Q: The target is a GDSL esterase/lipase from Arabidopsis, possibly one domain of it: MQGLKALVEKVVDNLRVNMIVLGGLLFKKIAVTSLQPIGCLPSYTSASSFKSCNESQSALVELHNKLLKKVVAKLNEQSRVMKKEQHFFIIDIHNAFMTVMKNKGSKRFKNPMKSCCEGYCGRSSDGGKLYTLCDDPKSFFFWDEVHPTQEGWRSIYSVLGNPLTDFLTKP

The starting minibinder is: SDFDDFVVIIFPGGQNLRLIFIHRDDDGDFVPYVFTISALAQLTRDFVERILERFGVDPVERR

A model of the two together, with the target as the first chain:
Amino acid sequence: MQGLKALVEKVVDNLRVNMIVLGGLLFKKIAVTSLQPIGCLPSYTSASSFKSCNESQSALVELHNKLLKKVVAKLNEQSRVMKKEQHFFIIDIHNAFMTVMKNKGSKRFKNPMKSCCEGYCGRSSDGGKLYTLCDDPKSFFFWDEVHPTQEGWRSIYSVLGNPLTDFLTKP
Amino acid sequence: SDFDDFVVIIFPGGQNLRLIFIHRDDDGDFVPYVFTISALAQLTRDFVERILERFGVDPVERR
């Protein structure tokens, strides 16, 4: 646990350094996504029969995103004080995933932690049935152990909404 | 500035991070340039400039 927290801190500090480098190259619009809820991926939730997120992984993700918020706030404050043109923006995919998976505002996905495809989903078998498929992929948020379905991604982008569009298109 | 019409998106994920440099072409369409690097890799000016030059984008020359 303590070693993994130090790794998270190092990863976020590296993001900070990389954003500073990009700012020094005079990119004006620099976005970074928050870390998705890795502990809620089917690869981590299958152990609980898709009932609960992995708590240890969720804690590390929360630490990452907390530190990232502090980094981005500091970089924007420094840019403002020094009257530079750079703007740093967080694309909050963590919140978007959590909103859709908790069905806030929509009941589209019956069990959002469960994947439509279970088992070896990418290829023909070398010995028979290596996977199962759900009856209706459009009712599932996850396609496999780690990837959202097309409908899952559409729902995520709907939550991200106008702030992302504004960042991409406005001065 | 040299890159003021770009948006840069840093997408962290696990062991890697994805860099997406988005630029608007002459027709007004967004053109992405996508790279994957280690989550602990540190960017340098030379690295970023070499990547963008590989796709015909010169960071110091803008019409």

A: All structures and binding effects here come from computation, not measurement.

Q: The first variant carries F3Y and Q42R. Binder F3 rests on target F27, while Q42 only grazes target N14 and N18. True or false: these loop mutations cost predicted binding.

A: False; predicted binding improves, and this becomes the incumbent. Y3 covers target L25 as well as F27. R42 forms a salt bridge with target D13, hydrogen-bonds to N14 and lies against V17. Broader ring contact and charge pairing could each contribute.

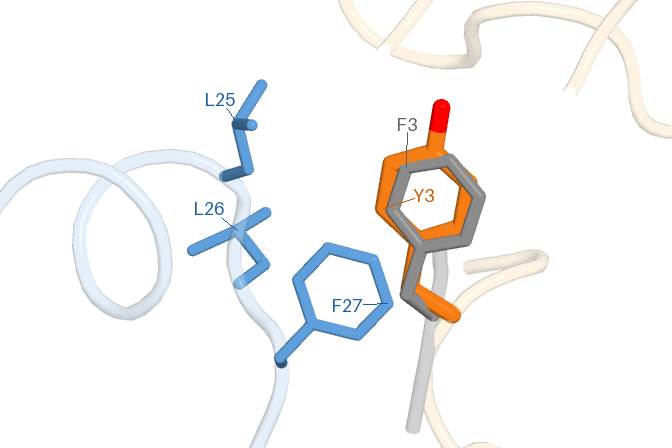
F3Y beside target L25, L26 and F27, with the old side chain gray, the new one orange and target residues blue. In every panel, a dashed line is a polar contact in that particular model; some don't hold up in repeat predictions, and the text doesn't count them.

Q: Binder G14 has no stable contact, and L40 leans on target K10 and V11. Is a variant with the loop mutations G14I and L40F predicted to outperform the incumbent?

A: No, it underperforms. I14 reaches target I38, F40 trades target K10 for L7, and binder V7 loses target F167. Either the ring's bulk or the loss of glycine's flexibility may be responsible.

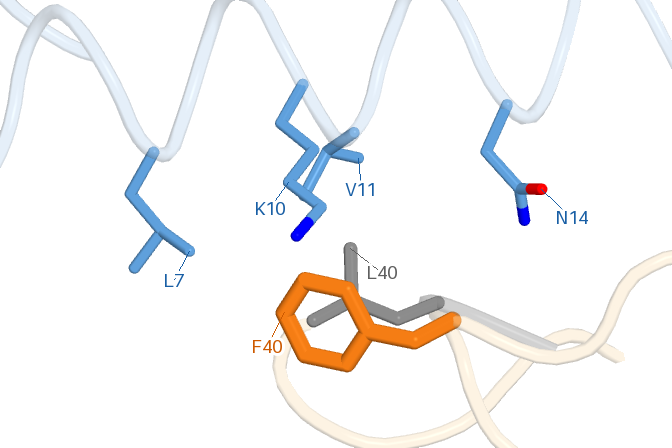
L40F among target L7, K10, V11 and N14.

Q: Take F6M, R42I and L43M. F6, in the binder's first strand, touches target F27, and R42 pairs with target D13. Loop residue L43 sits against target N18 and L22. Does predicted binding go down?

A: Yes, it drops. Both methionines retain those contacts, but I42 lacks the salt bridge and the hydrogen bond to target N14. Losing these polar links is a plausible cause, though it is not isolated.

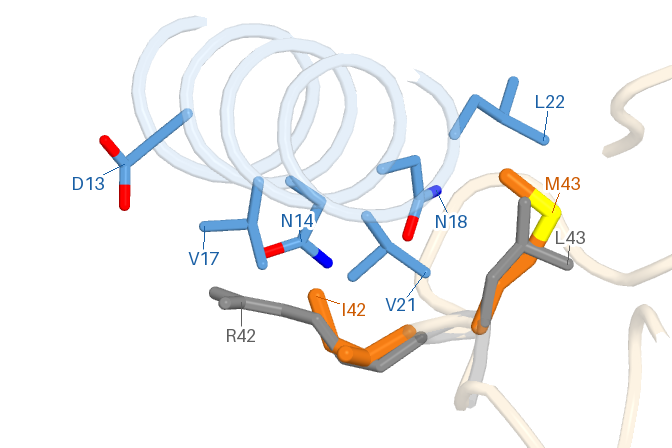
L43M and R42I near target D13, N14, N18 and L22.

Q: Binder A41 hydrogen-bonds through its backbone to target N14 and N18, and L43 also bonds to N18. Is the A41D, L43K variant expected to bind less or more avidly than the incumbent?

A: Much less avidly, with no reliable placement on the target. Lysine's charge probably sits poorly beside nonpolar target L22, and aspartate may also disturb the loop.

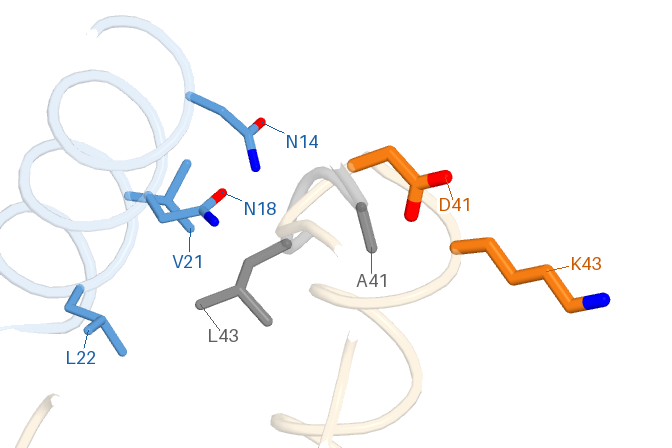
L43K and A41D laid onto the earlier design's pose, near target N14, N18, V21 and L22.

Q: Binder P12, in the first strand, nestles against target L15, V32 and T33. L43 meets target N18 and L22, and helix residue E49 skims target L25. True or false: P12L, L43H and E49V together cost predicted binding.

A: True, and the predicted loss is large. L12 bonds through its backbone to target T33 but rests on L35 instead. H43 has no lasting contact, and V49 remains peripheral. Giving up two nonpolar footholds probably explains it.

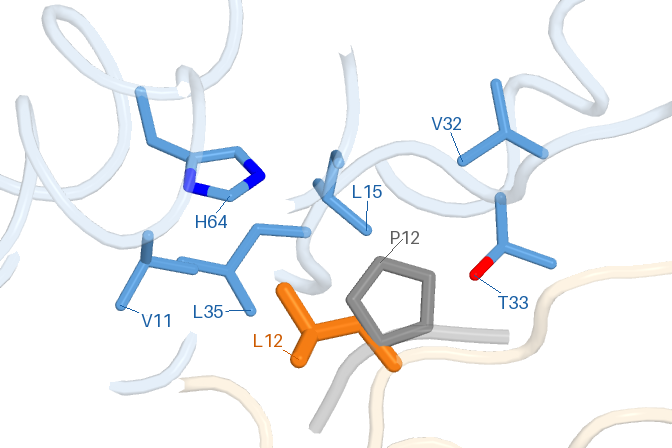
P12L beside target L15, V32, T33 and L35.

Q: Next are F11V, F21W and R42H. Binder strand residues F11 and F21 touch target T33 and I93, and L22 and F27, respectively. R42 pairs with target D13. Does this variant beat the incumbent in predicted binding?

A: No, it falls far short, and the binder shifts position. V11 meets target L15, W21 keeps only target F27, and H42 loses the salt bridge. Resizing two strand side chains may upset how the sheet sits.

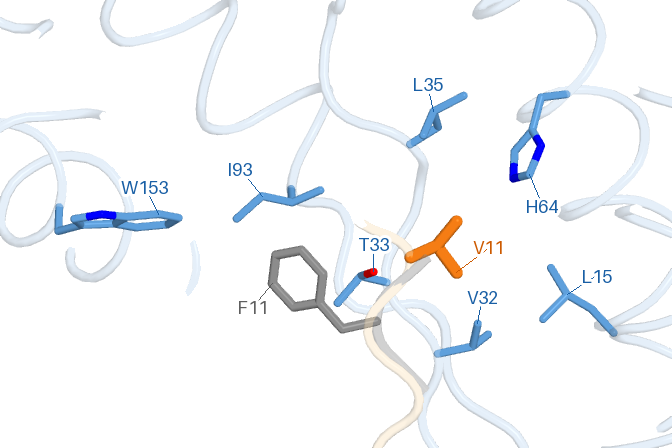
F11V with target L15, T33 and I93 nearby.

Q: Binder L40 touches target K10 and V11, R42 engages target D13, N14 and V17, and helix residue V48 covers target L22, L25 and F27. After L40M, R42K and V48A, does modelled binding fall?

A: Yes, steeply. M40 keeps its partners, but K42 only brushes the target despite its positive charge, and A48 reaches just target L25. Lysine may miss arginine's hydrogen-bonding geometry, while alanine probably underfills the hydrophobic patch.

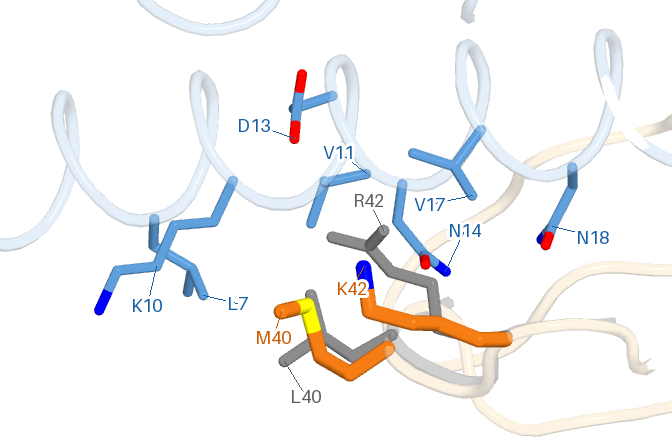
L40M and R42K alongside target K10, V11, D13 and N14.

Q: R42H replaces the partner of target D13, and E49W replaces a residue that hardly reaches target L25. Is predicted binding weaker or stronger than the incumbent's?

A: Weaker. H42 still hydrogen-bonds to target N14 but loses D13 and V17. W49 stays marginal, so position 42 is the likelier cause.

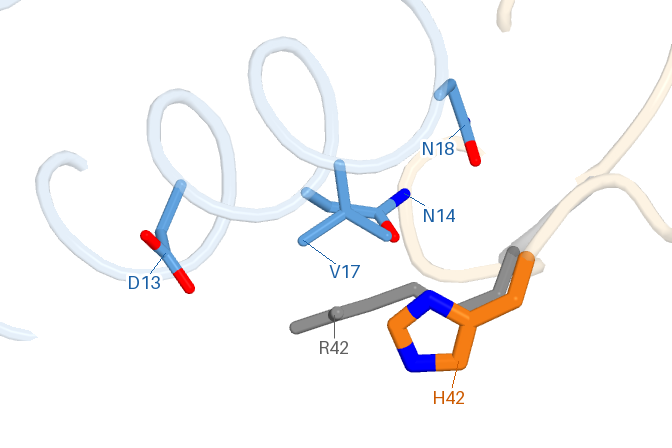
R42H facing target D13, N14, V17 and N18.

Q: Binder loop residue D4 forms a salt bridge with target K28, strand residue V7 touches target K29 and F167, and loop residue E61 has no regular partner. True or false: D4G, V7S and E61G cost predicted binding.

A: False; the variant gains predicted binding and becomes the incumbent. G4 gives up the salt bridge, S7 keeps both neighbours, and G61 stays unengaged. Binder V8, I9 and I22 pick up target I30, F167 and L168, respectively. The strand may settle more snugly, but no single mutation can be credited.

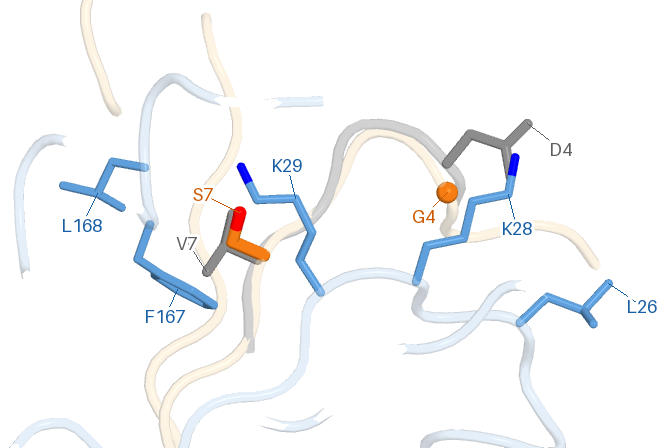
V7S and D4G near target L26, K28, K29 and F167.

Q: Consider S1Q, F30L and L43N. Binder S1 brushes target L25 and L26, third-strand F30 touches target L168 and T169, and L43 lies against target N18, V21 and L22. Is this variant predicted to outperform the new incumbent?

A: No, it underperforms badly. Q1 and N43 make no sustained contact, L30 keeps only target L168, and binder Y3 leaves target L25 and F27. Small, polar asparagine seems a poor substitute on leucine's largely greasy site.

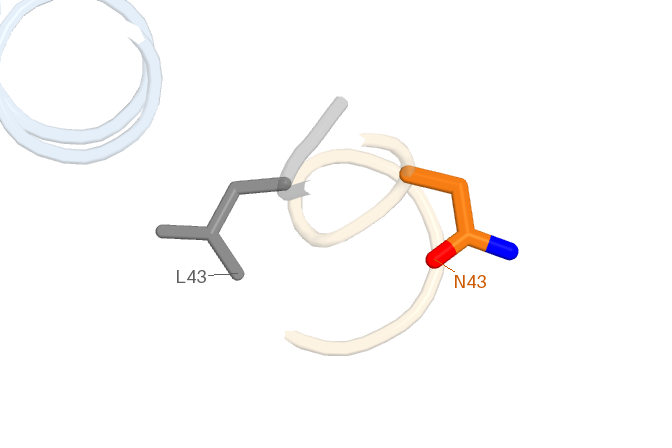
L43N, with the old binder laid onto the new pose and no target residue close enough to draw.

Q: Binder Y3 covers target L25 and F27, and strand residue I9 touches target I91 and F167. Helix residue R45 rests on target L25 and bonds to the backbone of G24. With Y3M, I9L and R45M, does predicted binding decline?

A: Yes, it declines. M3 disengages, L9 touches target A31 instead, and M45 keeps target L25 without the hydrogen bond. The aromatic ring, isoleucine's branching and that bond could all matter.

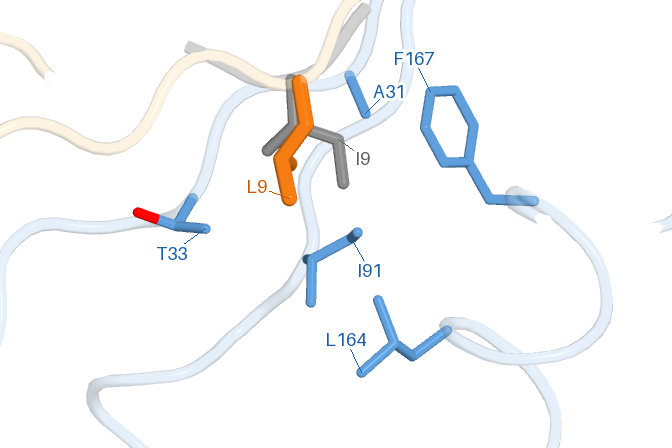
I9L among target A31, I91 and F167.

Q: Now take Y3L, V8Q and R42N. Binder V8 pairs its backbone with target K29 and A31 and sets its side chain against L22, F27 and I30. Y3 covers target L25 and F27, and R42 pairs with target D13. Is binding expected to be less or more avid?

A: Far less avid, with no trustworthy pose from which to read contacts. Burying a polar glutamine among hydrophobic residues is probably costly, on top of removing the ring and the charge.

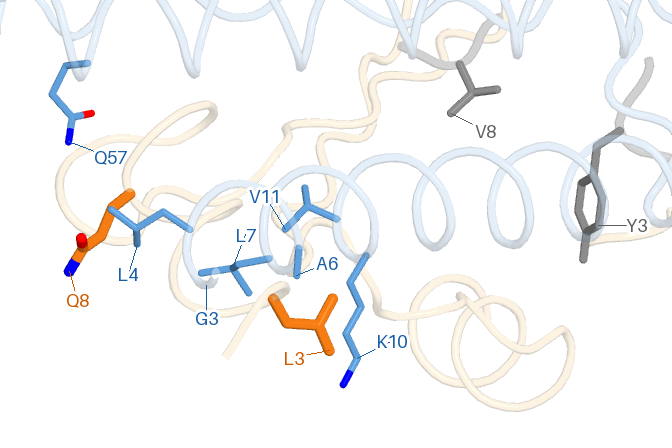
V8Q and Y3L laid onto the earlier design's pose, with target L4, L7, K10 and V11.

Q: Binder G4 grazes target L26 and K28, second-strand R24 grazes target T169, and the A41 backbone bonds to target N14 and N18. True or false: G4S, R24L and A41R sacrifice some predicted binding.

A: False; predicted binding rises, making this the incumbent. Binder S4 and F6 gain backbone hydrogen bonds to the backbones of target L26 and K28. L24 has no steady partner, and R41 keeps only the bond to target N18. Longer backbone pairing may outweigh the contacts lost.

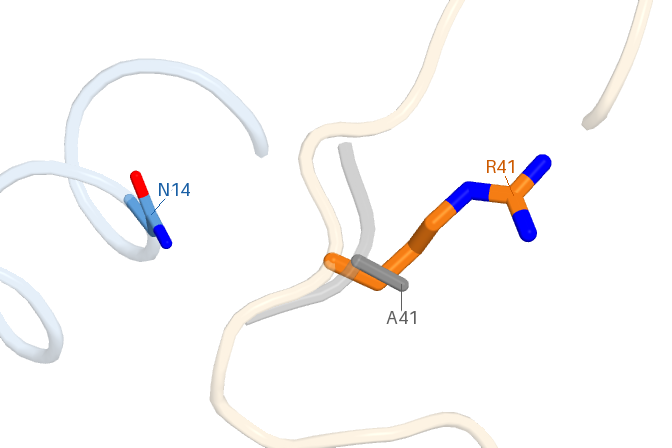
A41R next to target N14.

Q: Y3K, R42L and L43E alter the binder residues that meet target L25 and F27, D13 and N14, and V21 and L22, respectively. Is this variant predicted to outdo the incumbent?

A: No, it does far worse, and no dependable complex emerges. It puts charges at two hydrophobic sites and removes the charge facing target D13, all plausible penalties.

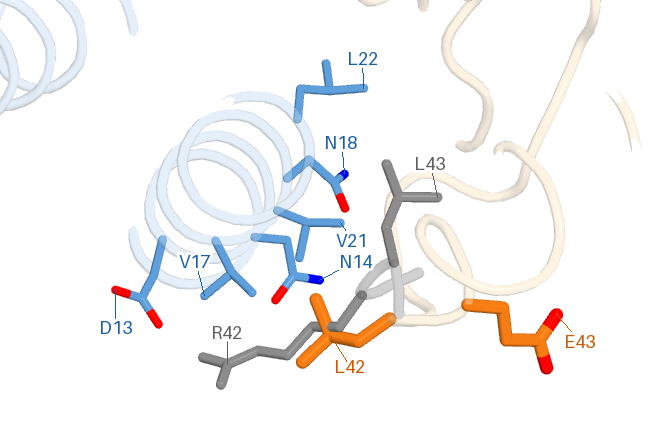
R42L and L43E near target D13, N14, V21 and L22.

Q: Binder I10 pairs its backbone with target A31 and T33 and touches L22 and V32. L43 meets target N18, V21 and L22, and E49 skims target L25. After I10M, L43W and E49N, does computed binding go down?

A: Yes, it does. M10 adds target L15 and M19, W43 loses target V21, and N49 stays marginal. Binder Y3 and S4 lose their backbone bonds to target L25 and L26. The larger side chains may loosen that distant pairing, so extra contacts need not mean a better fit.

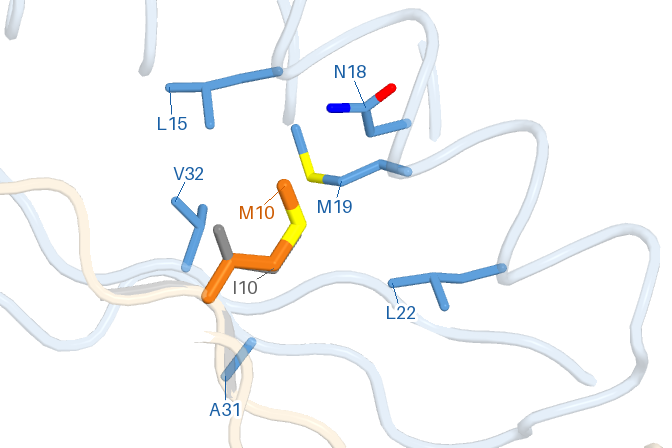
I10M amid target L15, M19, L22 and V32.

Q: What about Y3A, I9Q and I10R? Binder Y3 covers target L25 and F27, I9 meets target I91 and F167, and I10 meets target L22 and V32. Is modelled binding looser or tighter than the incumbent's?

A: Much looser, and the binder's position is uncertain. Polar and charged groups on the strand probably resist burial, while alanine cannot replace the ring's surface.

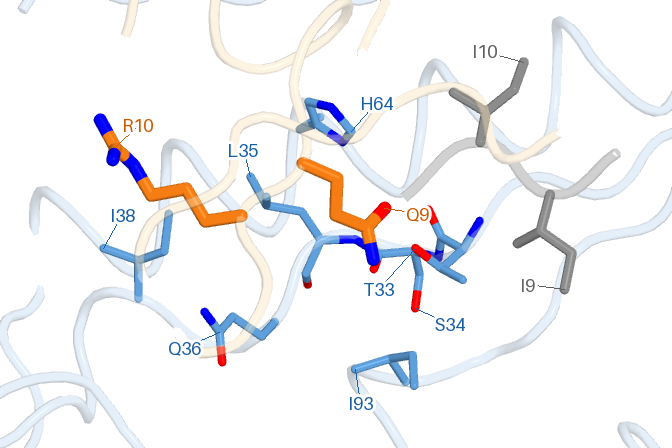
I10R and I9Q laid onto the earlier design's pose, near target T33, L35 and I93.

Q: Binder S7 touches target K29 and F167, while F21 and helix residue L52 both press on target F27. True or false: S7N, F21L and L52R cost predicted binding.

A: True, the predicted loss is severe, and no convincing pose remains. Shrinking one partner of target F27 and charging another may break up that hydrophobic cluster, though S7N could contribute.

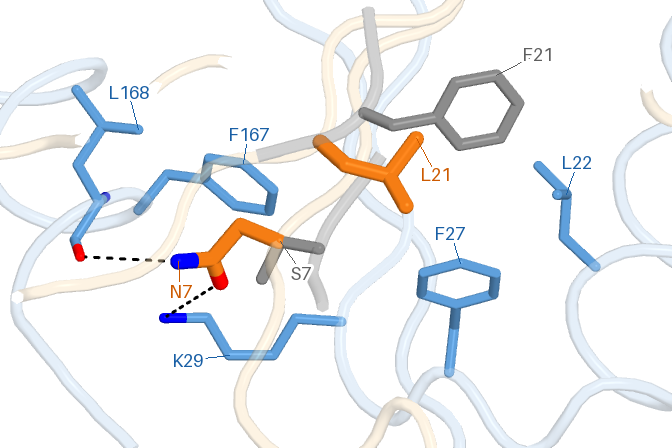
S7N and F21L with target L22, F27, K29 and F167.

Q: Which design is best overall?

A: The incumbent, predicted to bind far better than the start, carries F3Y, D4S (by way of glycine), V7S, R24L, A41R, Q42R and E61G: SDYSDFSVIIFPGGQNLRLIFIHLDDDGDFVPYVFTISALRRLTRDFVERILERFGVDPVGRR

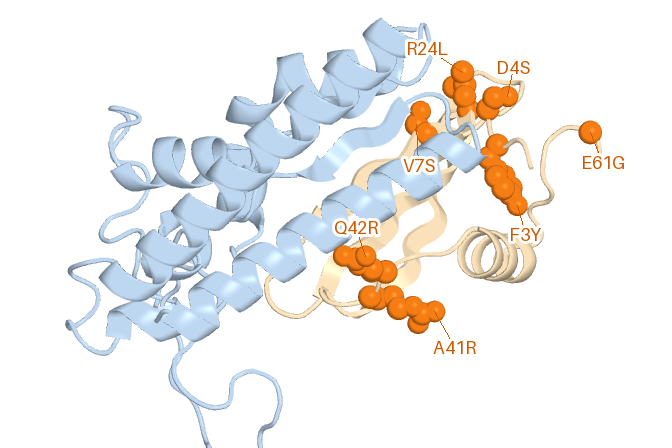
The whole final complex, with the target pale blue, the binder pale orange and side chains that differ from the start as orange spheres.

Q: What does this target want from a binder?

A: The predictions favor a strand paired with target K29 to T33, with backbone bonding extended toward L25. Binder V8, I9, I10 and P12 supply compact nonpolar side chains. An aromatic residue at binder position 3 joins F6, F21, V48 and L52 around target F27. Along the target helix, they favor arginine at binder position 42 for target D13 and N14, and leucine at 43 for target N18, V21 and L22.

Serine is accommodated at binder positions 4 and 7, and the salt bridge to target K28 appears dispensable. The predictions disfavor polar or charged residues at binder positions 8 to 10 and 43, replacing R42, and thinning the cluster around target F27. Because the mutations come in groups, each single-position preference remains an inference.